Engineer: An arginine stands out among the many acidic side chains at this site on ureidoglycolate hydrolase, the target of a 71-residue minibinder.

Target sequence: MSDATRELEALDIDKENFAPFGQVISPTGDGKHFDETDAQLVLDKGIPRFYIMRLERRGMAFGRIVHHAKVTQCLGSTQGQPWYMAVAKSDVETPSEENMQAFRIPPGVYIKLHCGTWHAGPLFDTPDQLDFANLELSDTNEVDFNCFDFEEEYSIKA

Starting binder: SDERLLEILENFLKNSERMRRLRRRFAAAIASSGGSAPDLERVKRAYRRFKEAYEDYRRLADILVRRIAEL

Folding the sequences together gives this model.
Amino acid sequence: MSDATRELEALDIDKENFAPFGQVISPTGDGKHFDETDAQLVLDKGIPRFYIMRLERRGMAFGRIVHHAKVTQCLGSTQGQPWYMAVAKSDVETPSEENMQAFRIPPGVYIKLHCGTWHAGPLFDTPDQLDFANLELSDTNEVDFNCFDFEEEYSIKA
Amino acid sequence: SDERLLEILENFLKNSERMRRLRRRFAAAIASSGGSAPDLERVKRAYRRFKEAYEDYRRLADILVRRIAEL
Repeated sequence: MSDATRELEALDIDKENFAPFGQVISPTGDGKHFDETDAQLVLDKGIPRFYIMRLERRGMAFGRIVHHAKVTQCLGSTQGQPWYMAVAKSDVETPSEENMQAFRIPPGVYIKLHCGTWHAGPLFDTPDQLDFANLELSDTNEVDFNCFDFEEEYSIKA
Repeated sequence: SDERLLEILENFLKNSERMRRLRRRFAAAIASSGGSAPDLERVKRAYRRFKEAYEDYRRLADILVRRIAEL
């Protein structure tokens, strides 16, 4: 019973269903003026770091979830494949099946996570490797690496 | 700065405790295993989680050592 992998159904991401966890970043016209519909970023608690994060395929399962309190991390891929993430709201102390939501994110769509949003991913089952644009702080993984480890294993059901 | 070094230390200590907790879970999975296929899968899963946390701990330890050497 405790050995069984628990499944999470992925929602197709949109601005409304993702709002508790972050913001969706979609293409806009070049002339669009900045307003509240843009991702509202918090980058001032360190040195911003933007890089291409190369991830090997690990499948759709996860056993831990992390959060970063000091930055609104942004992530996305343009390589023609959807990718997945399980998230929980920043005010959750103990992530669990009841408060996690999984999302399917299409290529060319980026996300911004609110400060403190719990996340597991990017996850993908194809191809063998994907590159992700990743915006965070230079020290996010030194001072702001906060993990919760499940007793269970979860798998995102595409 | 001293504040930055304290933040690195605090994050390291949290992840050290995490690593020790997952070591205990791994040991418990071994002790409770009767050798069945489900038991062995639970042991392998607990090992993978401990190993991942150990690697995080080692990375943070290396960062702490490097920052101390830069003083």

Analyst: The structures and every shift in binding discussed here are computed, not measured.

Engineer: The first step is Arg18Lys with Leu22Ile, in binder helix 1. What happens?

Analyst: Arg18 lies against target Cys147 and salt-bridges Asp149, close to the target's like-charged Arg64. Leu22 also touches Asp149. The variant ranks far worse, with no reliable bound arrangement. Lysine may miss arginine's broad bonding surface, but either swap could be responsible.

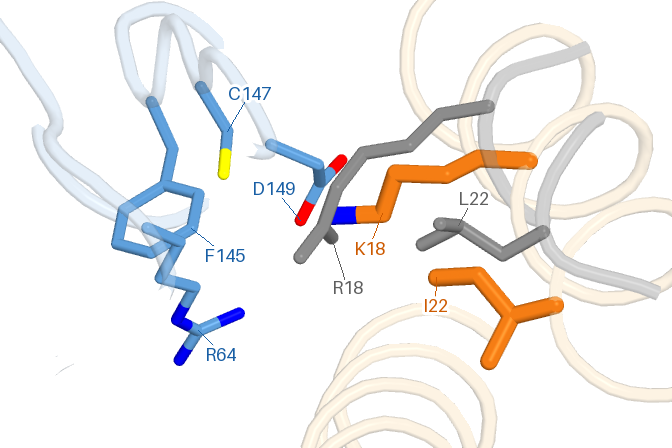
Arg18Lys and Leu22Ile, with old side chains gray, new ones orange, and target Arg64, Phe145, Cys147 and Asp149 blue. Dashes in these pictures mark polar contacts in a single prediction; the text goes by what most predictions agree on, which may be fewer bonds.

Engineer: What about Arg45Asp and Glu52Gln, in helix 2?

Analyst: Arg45 hydrogen-bonds to the target's Asp3 backbone and touches Glu153, while Glu52 pairs with target Arg64. The predicted effect is strongly negative, and the binder cannot be placed with confidence. Aspartate facing acidic neighbours probably causes repulsion.

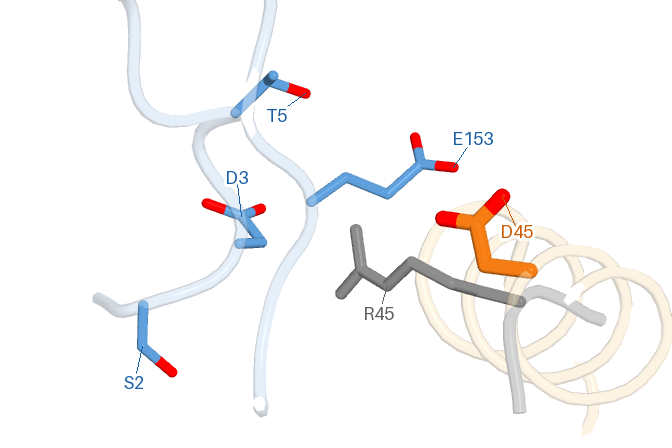
Arg45Asp beside target Asp3 and Glu153.

Engineer: And Asn15Val with Arg25Glu?

Analyst: In helix 1, Asn15 bonds to the target's Phe145 backbone, and Arg25 grazes target residues 149 to 151. This ranks worse. Neither new residue holds a contact, and binder Ile8, Asn11 and Lys14 lose interactions. Valine's inability to form a side-chain hydrogen bond may contribute, as may the added negative charge.

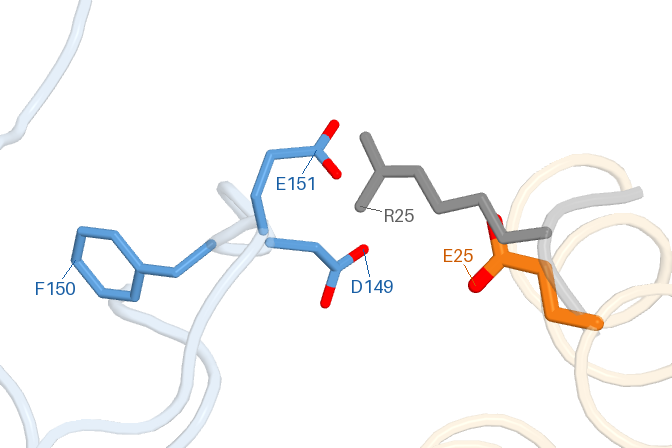
Arg25Glu near target Asp149, Phe150 and Glu151.

Engineer: How do Leu22Met and Arg49Glu fare?

Analyst: Leu22 rests on target Asp149. Arg49, in helix 2, touches target Gly63, bonds to the backbone from Phe150 to Glu152, and salt-bridges Glu153. The pair is predicted to diminish binding greatly. No dependable pose emerges, plausibly because reversing the charge dismantles that network.

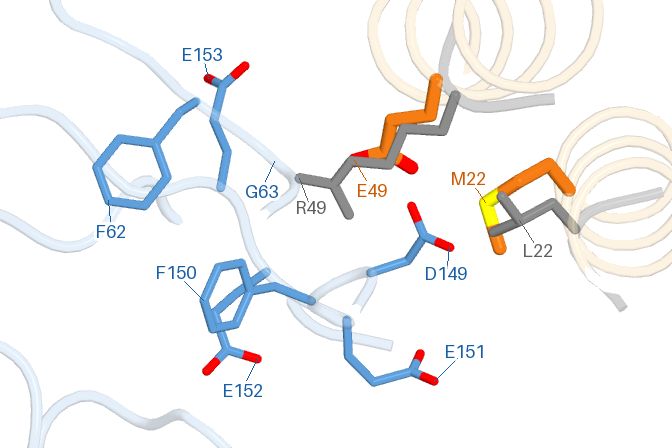
Arg49Glu and Leu22Met with target Gly63 and Asp149 through Glu153.

Engineer: What do Asn11Lys and Pro38Ile do?

Analyst: Asn11 touches target Glu142 and Val143 and bonds to the Phe145 backbone, while Pro38 has no lasting contact. The ranking hardly moves, so the starting design stays. Lys11 keeps Val143 and bonds to target Asn146, while binder Lys14 and Asn15 lose their bonds. Gains and losses may cancel.

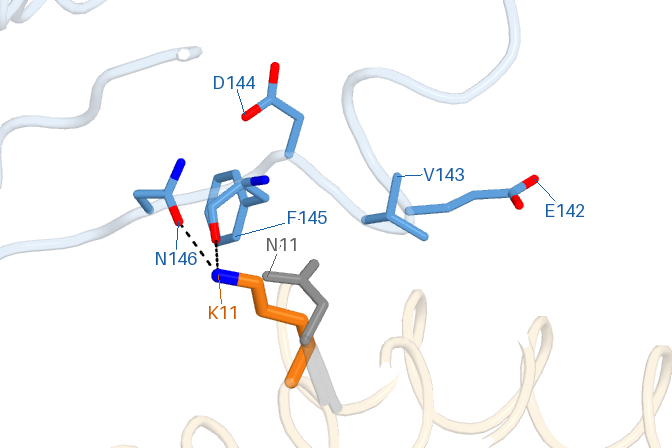
Asn11Lys beside target Val143, Phe145 and Asn146.

Engineer: What about Leu22Asn with Arg67His?

Analyst: Leu22 sits against target Asp149, and Arg67, late in helix 2, salt-bridges target Glu142. The predicted effect is positive, making this the best design so far. Asn22 hydrogen-bonds to Asp149, while His67 only brushes Glu142. A polar amide probably suits that carboxylate better than leucine, though neither swap is tested alone.

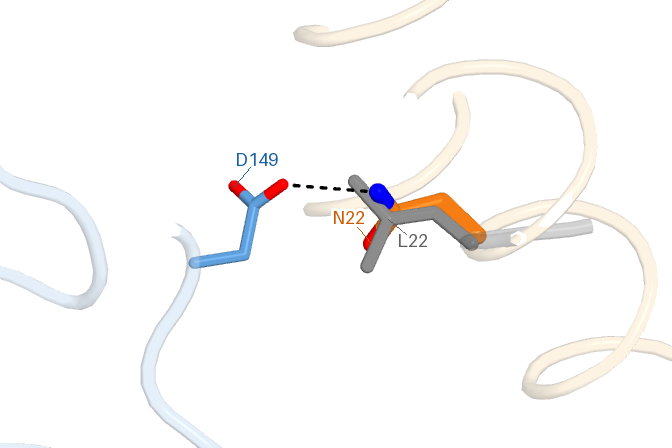
Leu22Asn next to target Asp149.

Engineer: On that background, how about Ile8Val and Lys44Arg?

Analyst: Ile8, in helix 1, leans on target Val143, and Lys44 has no steady partner. This ranks better, and both swaps carry forward. Val8 keeps the hydrophobic contact and Arg44 stays unengaged. Elsewhere, binder Arg49 gains a bond to target Gly63, but other contacts disappear, leaving the improvement without a clear explanation.

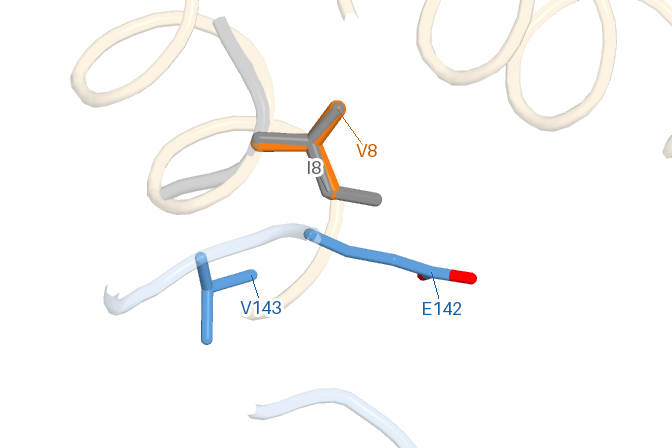
Ile8Val beside target Glu142 and Val143.

Engineer: What comes of Arg42Ala with Arg66His?

Analyst: These helix 2 arginines salt-bridge target Asp3 and Glu142, respectively. Replacing them is predicted to diminish binding. Neither newcomer holds on to the target, which suggests that at least one of those charge pairs matters.

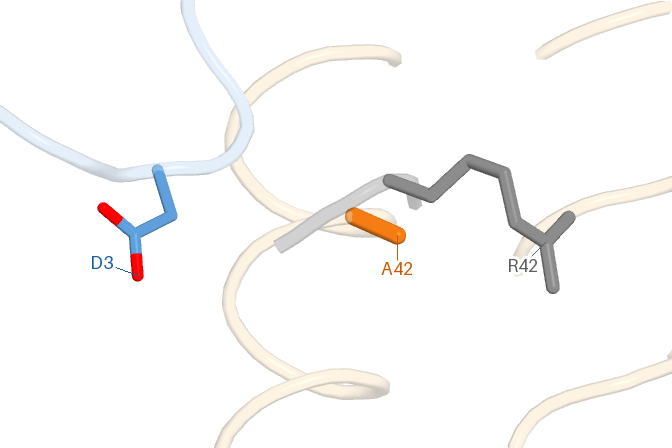
Arg42Ala near target Asp3.

Engineer: And Arg42Trp with His67Tyr?

Analyst: Arg42 pairs with target Asp3, and His67 by now hydrogen-bonds to target Glu142. The variant ranks worse. Trp42 rests on target Ser2, while Tyr67 both bonds to and presses against Glu142. As with alanine, losing the positive charge at position 42 may be the cost.

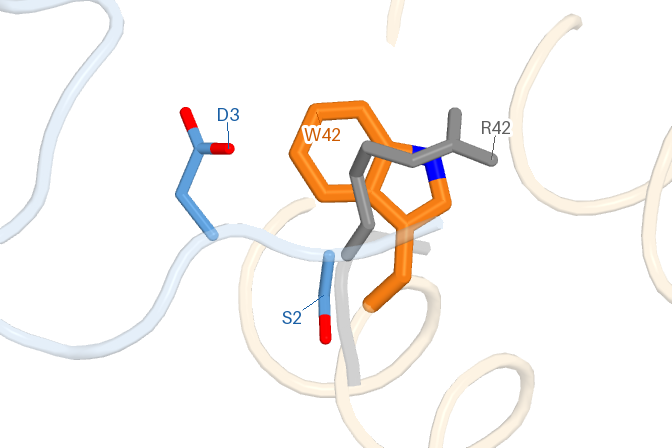
Arg42Trp with target Ser2 and Asp3.

Engineer: How does Glu7Gln with Arg18Lys do?

Analyst: Glu7 salt-bridges target Lys70 and touches Val143, near the like-charged Asp139. Arg18 holds target Cys147 and Asp149. The predicted effect is sharply negative, with no trustworthy placement. Both steps containing Arg18Lys end this way, which points to a need for arginine without isolating it.

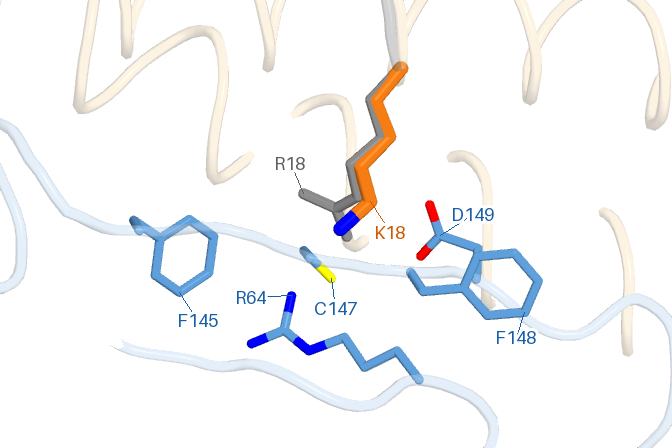
Arg18Lys, overlaid on the earlier design's pose, near target Arg64, Cys147 and Asp149.

Engineer: What about Arg4Lys and Leu40Asn?

Analyst: Arg4, early in helix 1, salt-bridges target Asp139, and Leu40 makes no stable contact. Together the swaps are predicted to boost binding, giving a new best design so far. Lys4 keeps the bridge and also nestles against Asp139, while Asn40 stays clear. Lysine may fit more snugly, though Asn40 could contribute indirectly.

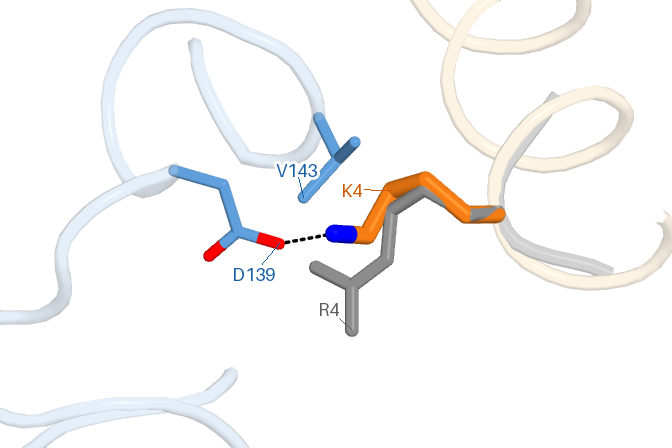
Arg4Lys beside target Asp139 and Val143.

Engineer: What happens with Glu52Thr and Glu55Asp?

Analyst: Glu52 now only skims target Arg64, and its helix 2 neighbour Glu55 has no regular contact. This ranks worse. Thr52 settles against Arg64 and Asp55 remains free, but binder Arg18, Arg25 and Arg45 lose contacts with target Asp149 or Glu151. Both new residues favor helices less than glutamate does, which might shift the fit.

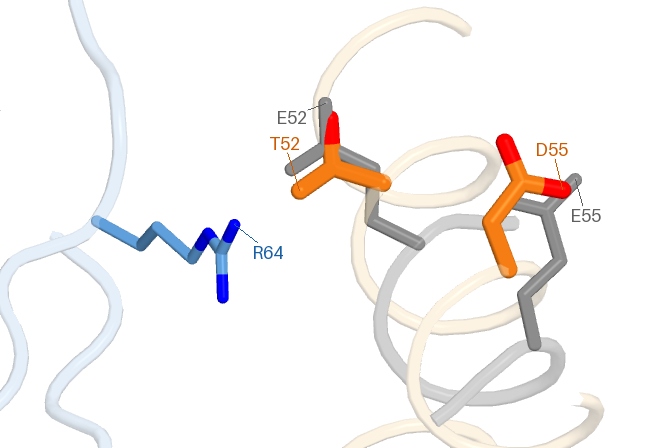
Glu52Thr and Glu55Asp with target Arg64.

Engineer: And if Glu52Thr comes with Ala61Lys?

Analyst: Glu52 starts from the same faint contact, and Ala61 has no steady one. The predicted effect is negative. Thr52 again meets target Arg64, Lys61 finds no partner, and binder Arg18 and Arg25 lose the same packing. The repetition makes threonine the likely cause.

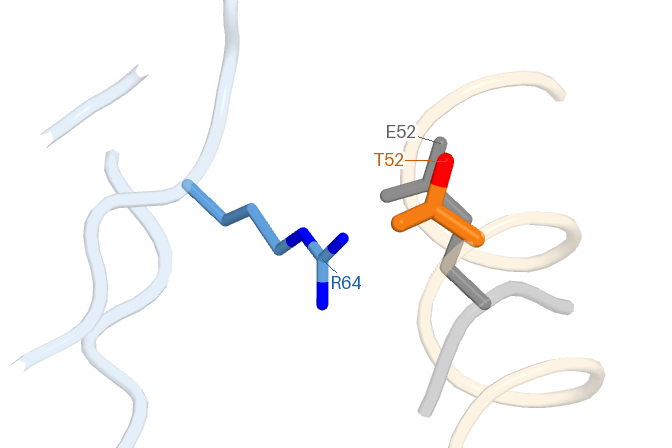
Glu52Thr next to target Arg64.

Engineer: How about Phe26Leu and Ala31Glu?

Analyst: Neither helix 1 residue consistently reaches the target. Predicted binding is essentially unchanged, and the swaps are not kept. The new residues also stay out of contact, which probably explains it, although binder Arg66 loses its bridge to target Glu142.

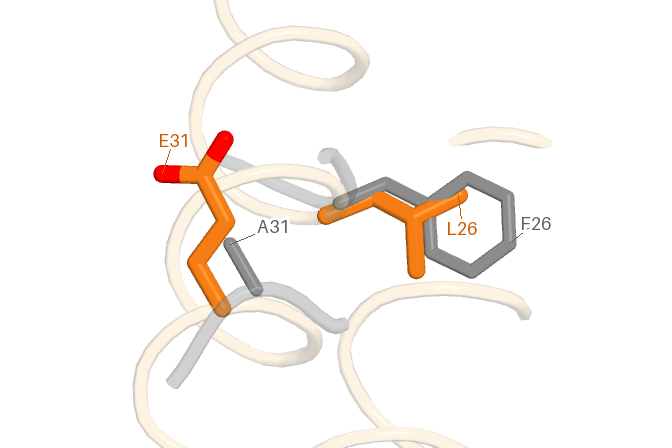
Phe26Leu and Ala31Glu, with no target residue close enough to draw.

Engineer: What do Phe12Tyr and Asn15Gln give?

Analyst: Phe12 has no lasting target contact, while Asn15 bonds to the target's Phe145 backbone. The result ranks far worse. Tyr12 stays unengaged, and Gln15 lies against Phe145 without that bond. Despite new salt bridges elsewhere, binder Arg25, Arg45 and Arg49 lose contacts. Alongside the valine variant, this suggests that position 15 needs asparagine's particular reach.

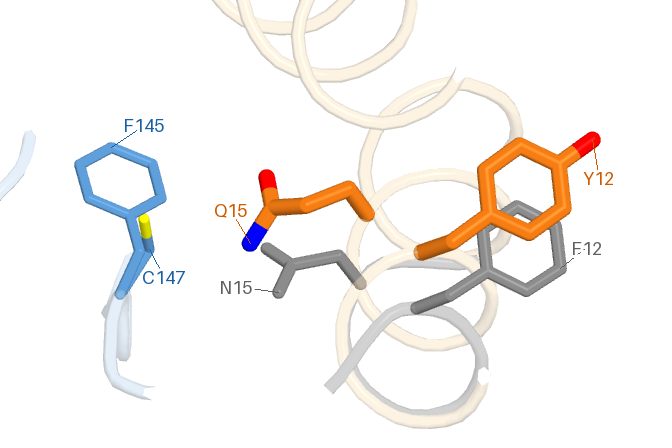
Asn15Gln and Phe12Tyr near target Phe145 and Cys147.

Engineer: And Arg45Ser with Glu52Gln?

Analyst: Arg45 now salt-bridges target Asp3, bonds to the Glu151 backbone and touches Glu152, while Glu52 grazes target Arg64. The predicted effect is about neutral, and neither swap is kept. Ser45 bonds to target Glu153, Gln52 rests on Arg64, and binder Arg49 picks up contacts with Glu151 and Glu152, perhaps compensating. This hints that aspartate drove the earlier setback with Arg45Asp and Glu52Gln, though the background differs.

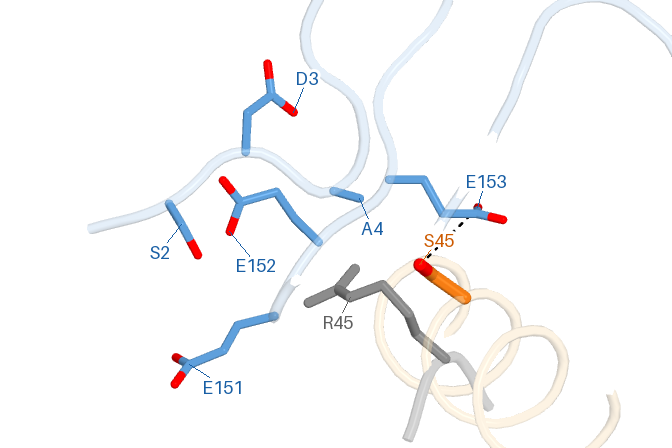
Arg45Ser with target Asp3, Glu151, Glu152 and Glu153.

Engineer: Which design is best overall?

Analyst: The one carrying Arg4Lys, Ile8Val, Leu22Asn, Leu40Asn, Lys44Arg and Arg67His. It ranks far better than the start, and its interface is predicted with confidence.

Final binder: SDEKLLEVLENFLKNSERMRRNRRRFAAAIASSGGSAPDNERVRRAYRRFKEAYEDYRRLADILVRHIAEL

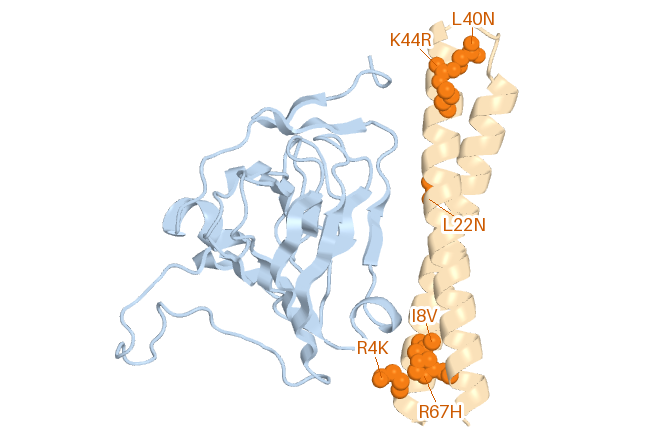
The final complex, with the target pale blue, the binder pale orange, and side chains that differ from the start as orange spheres.

Engineer: So what does this target want from a binder?

Analyst: The predictions favor positive side chains facing its acids, together with hydrogen bonds to its exposed backbone. On helix 1, that means Lys4 at target Asp139, Asn11 and Asn15 at the Phe145 backbone, Arg18 and Asn22 at Asp149, and Arg25 at Glu151. On helix 2, it means Arg42 at target Asp3 and Arg49 along Phe150 to Glu153, with Arg66 and His67 meeting Glu142. Hydrophobic Val8, Leu60 and Ile63 cover target Val143 and Glu142, while acidic Glu7 and Asp56 answer target Lys70 and Arg64.

The predictions argue against acids at binder positions 45 and 49, lysine at 18, threonine at 52, and replacing Asn15 or Arg42. Because every step pairs two swaps, each of these single-position lessons remains an inference.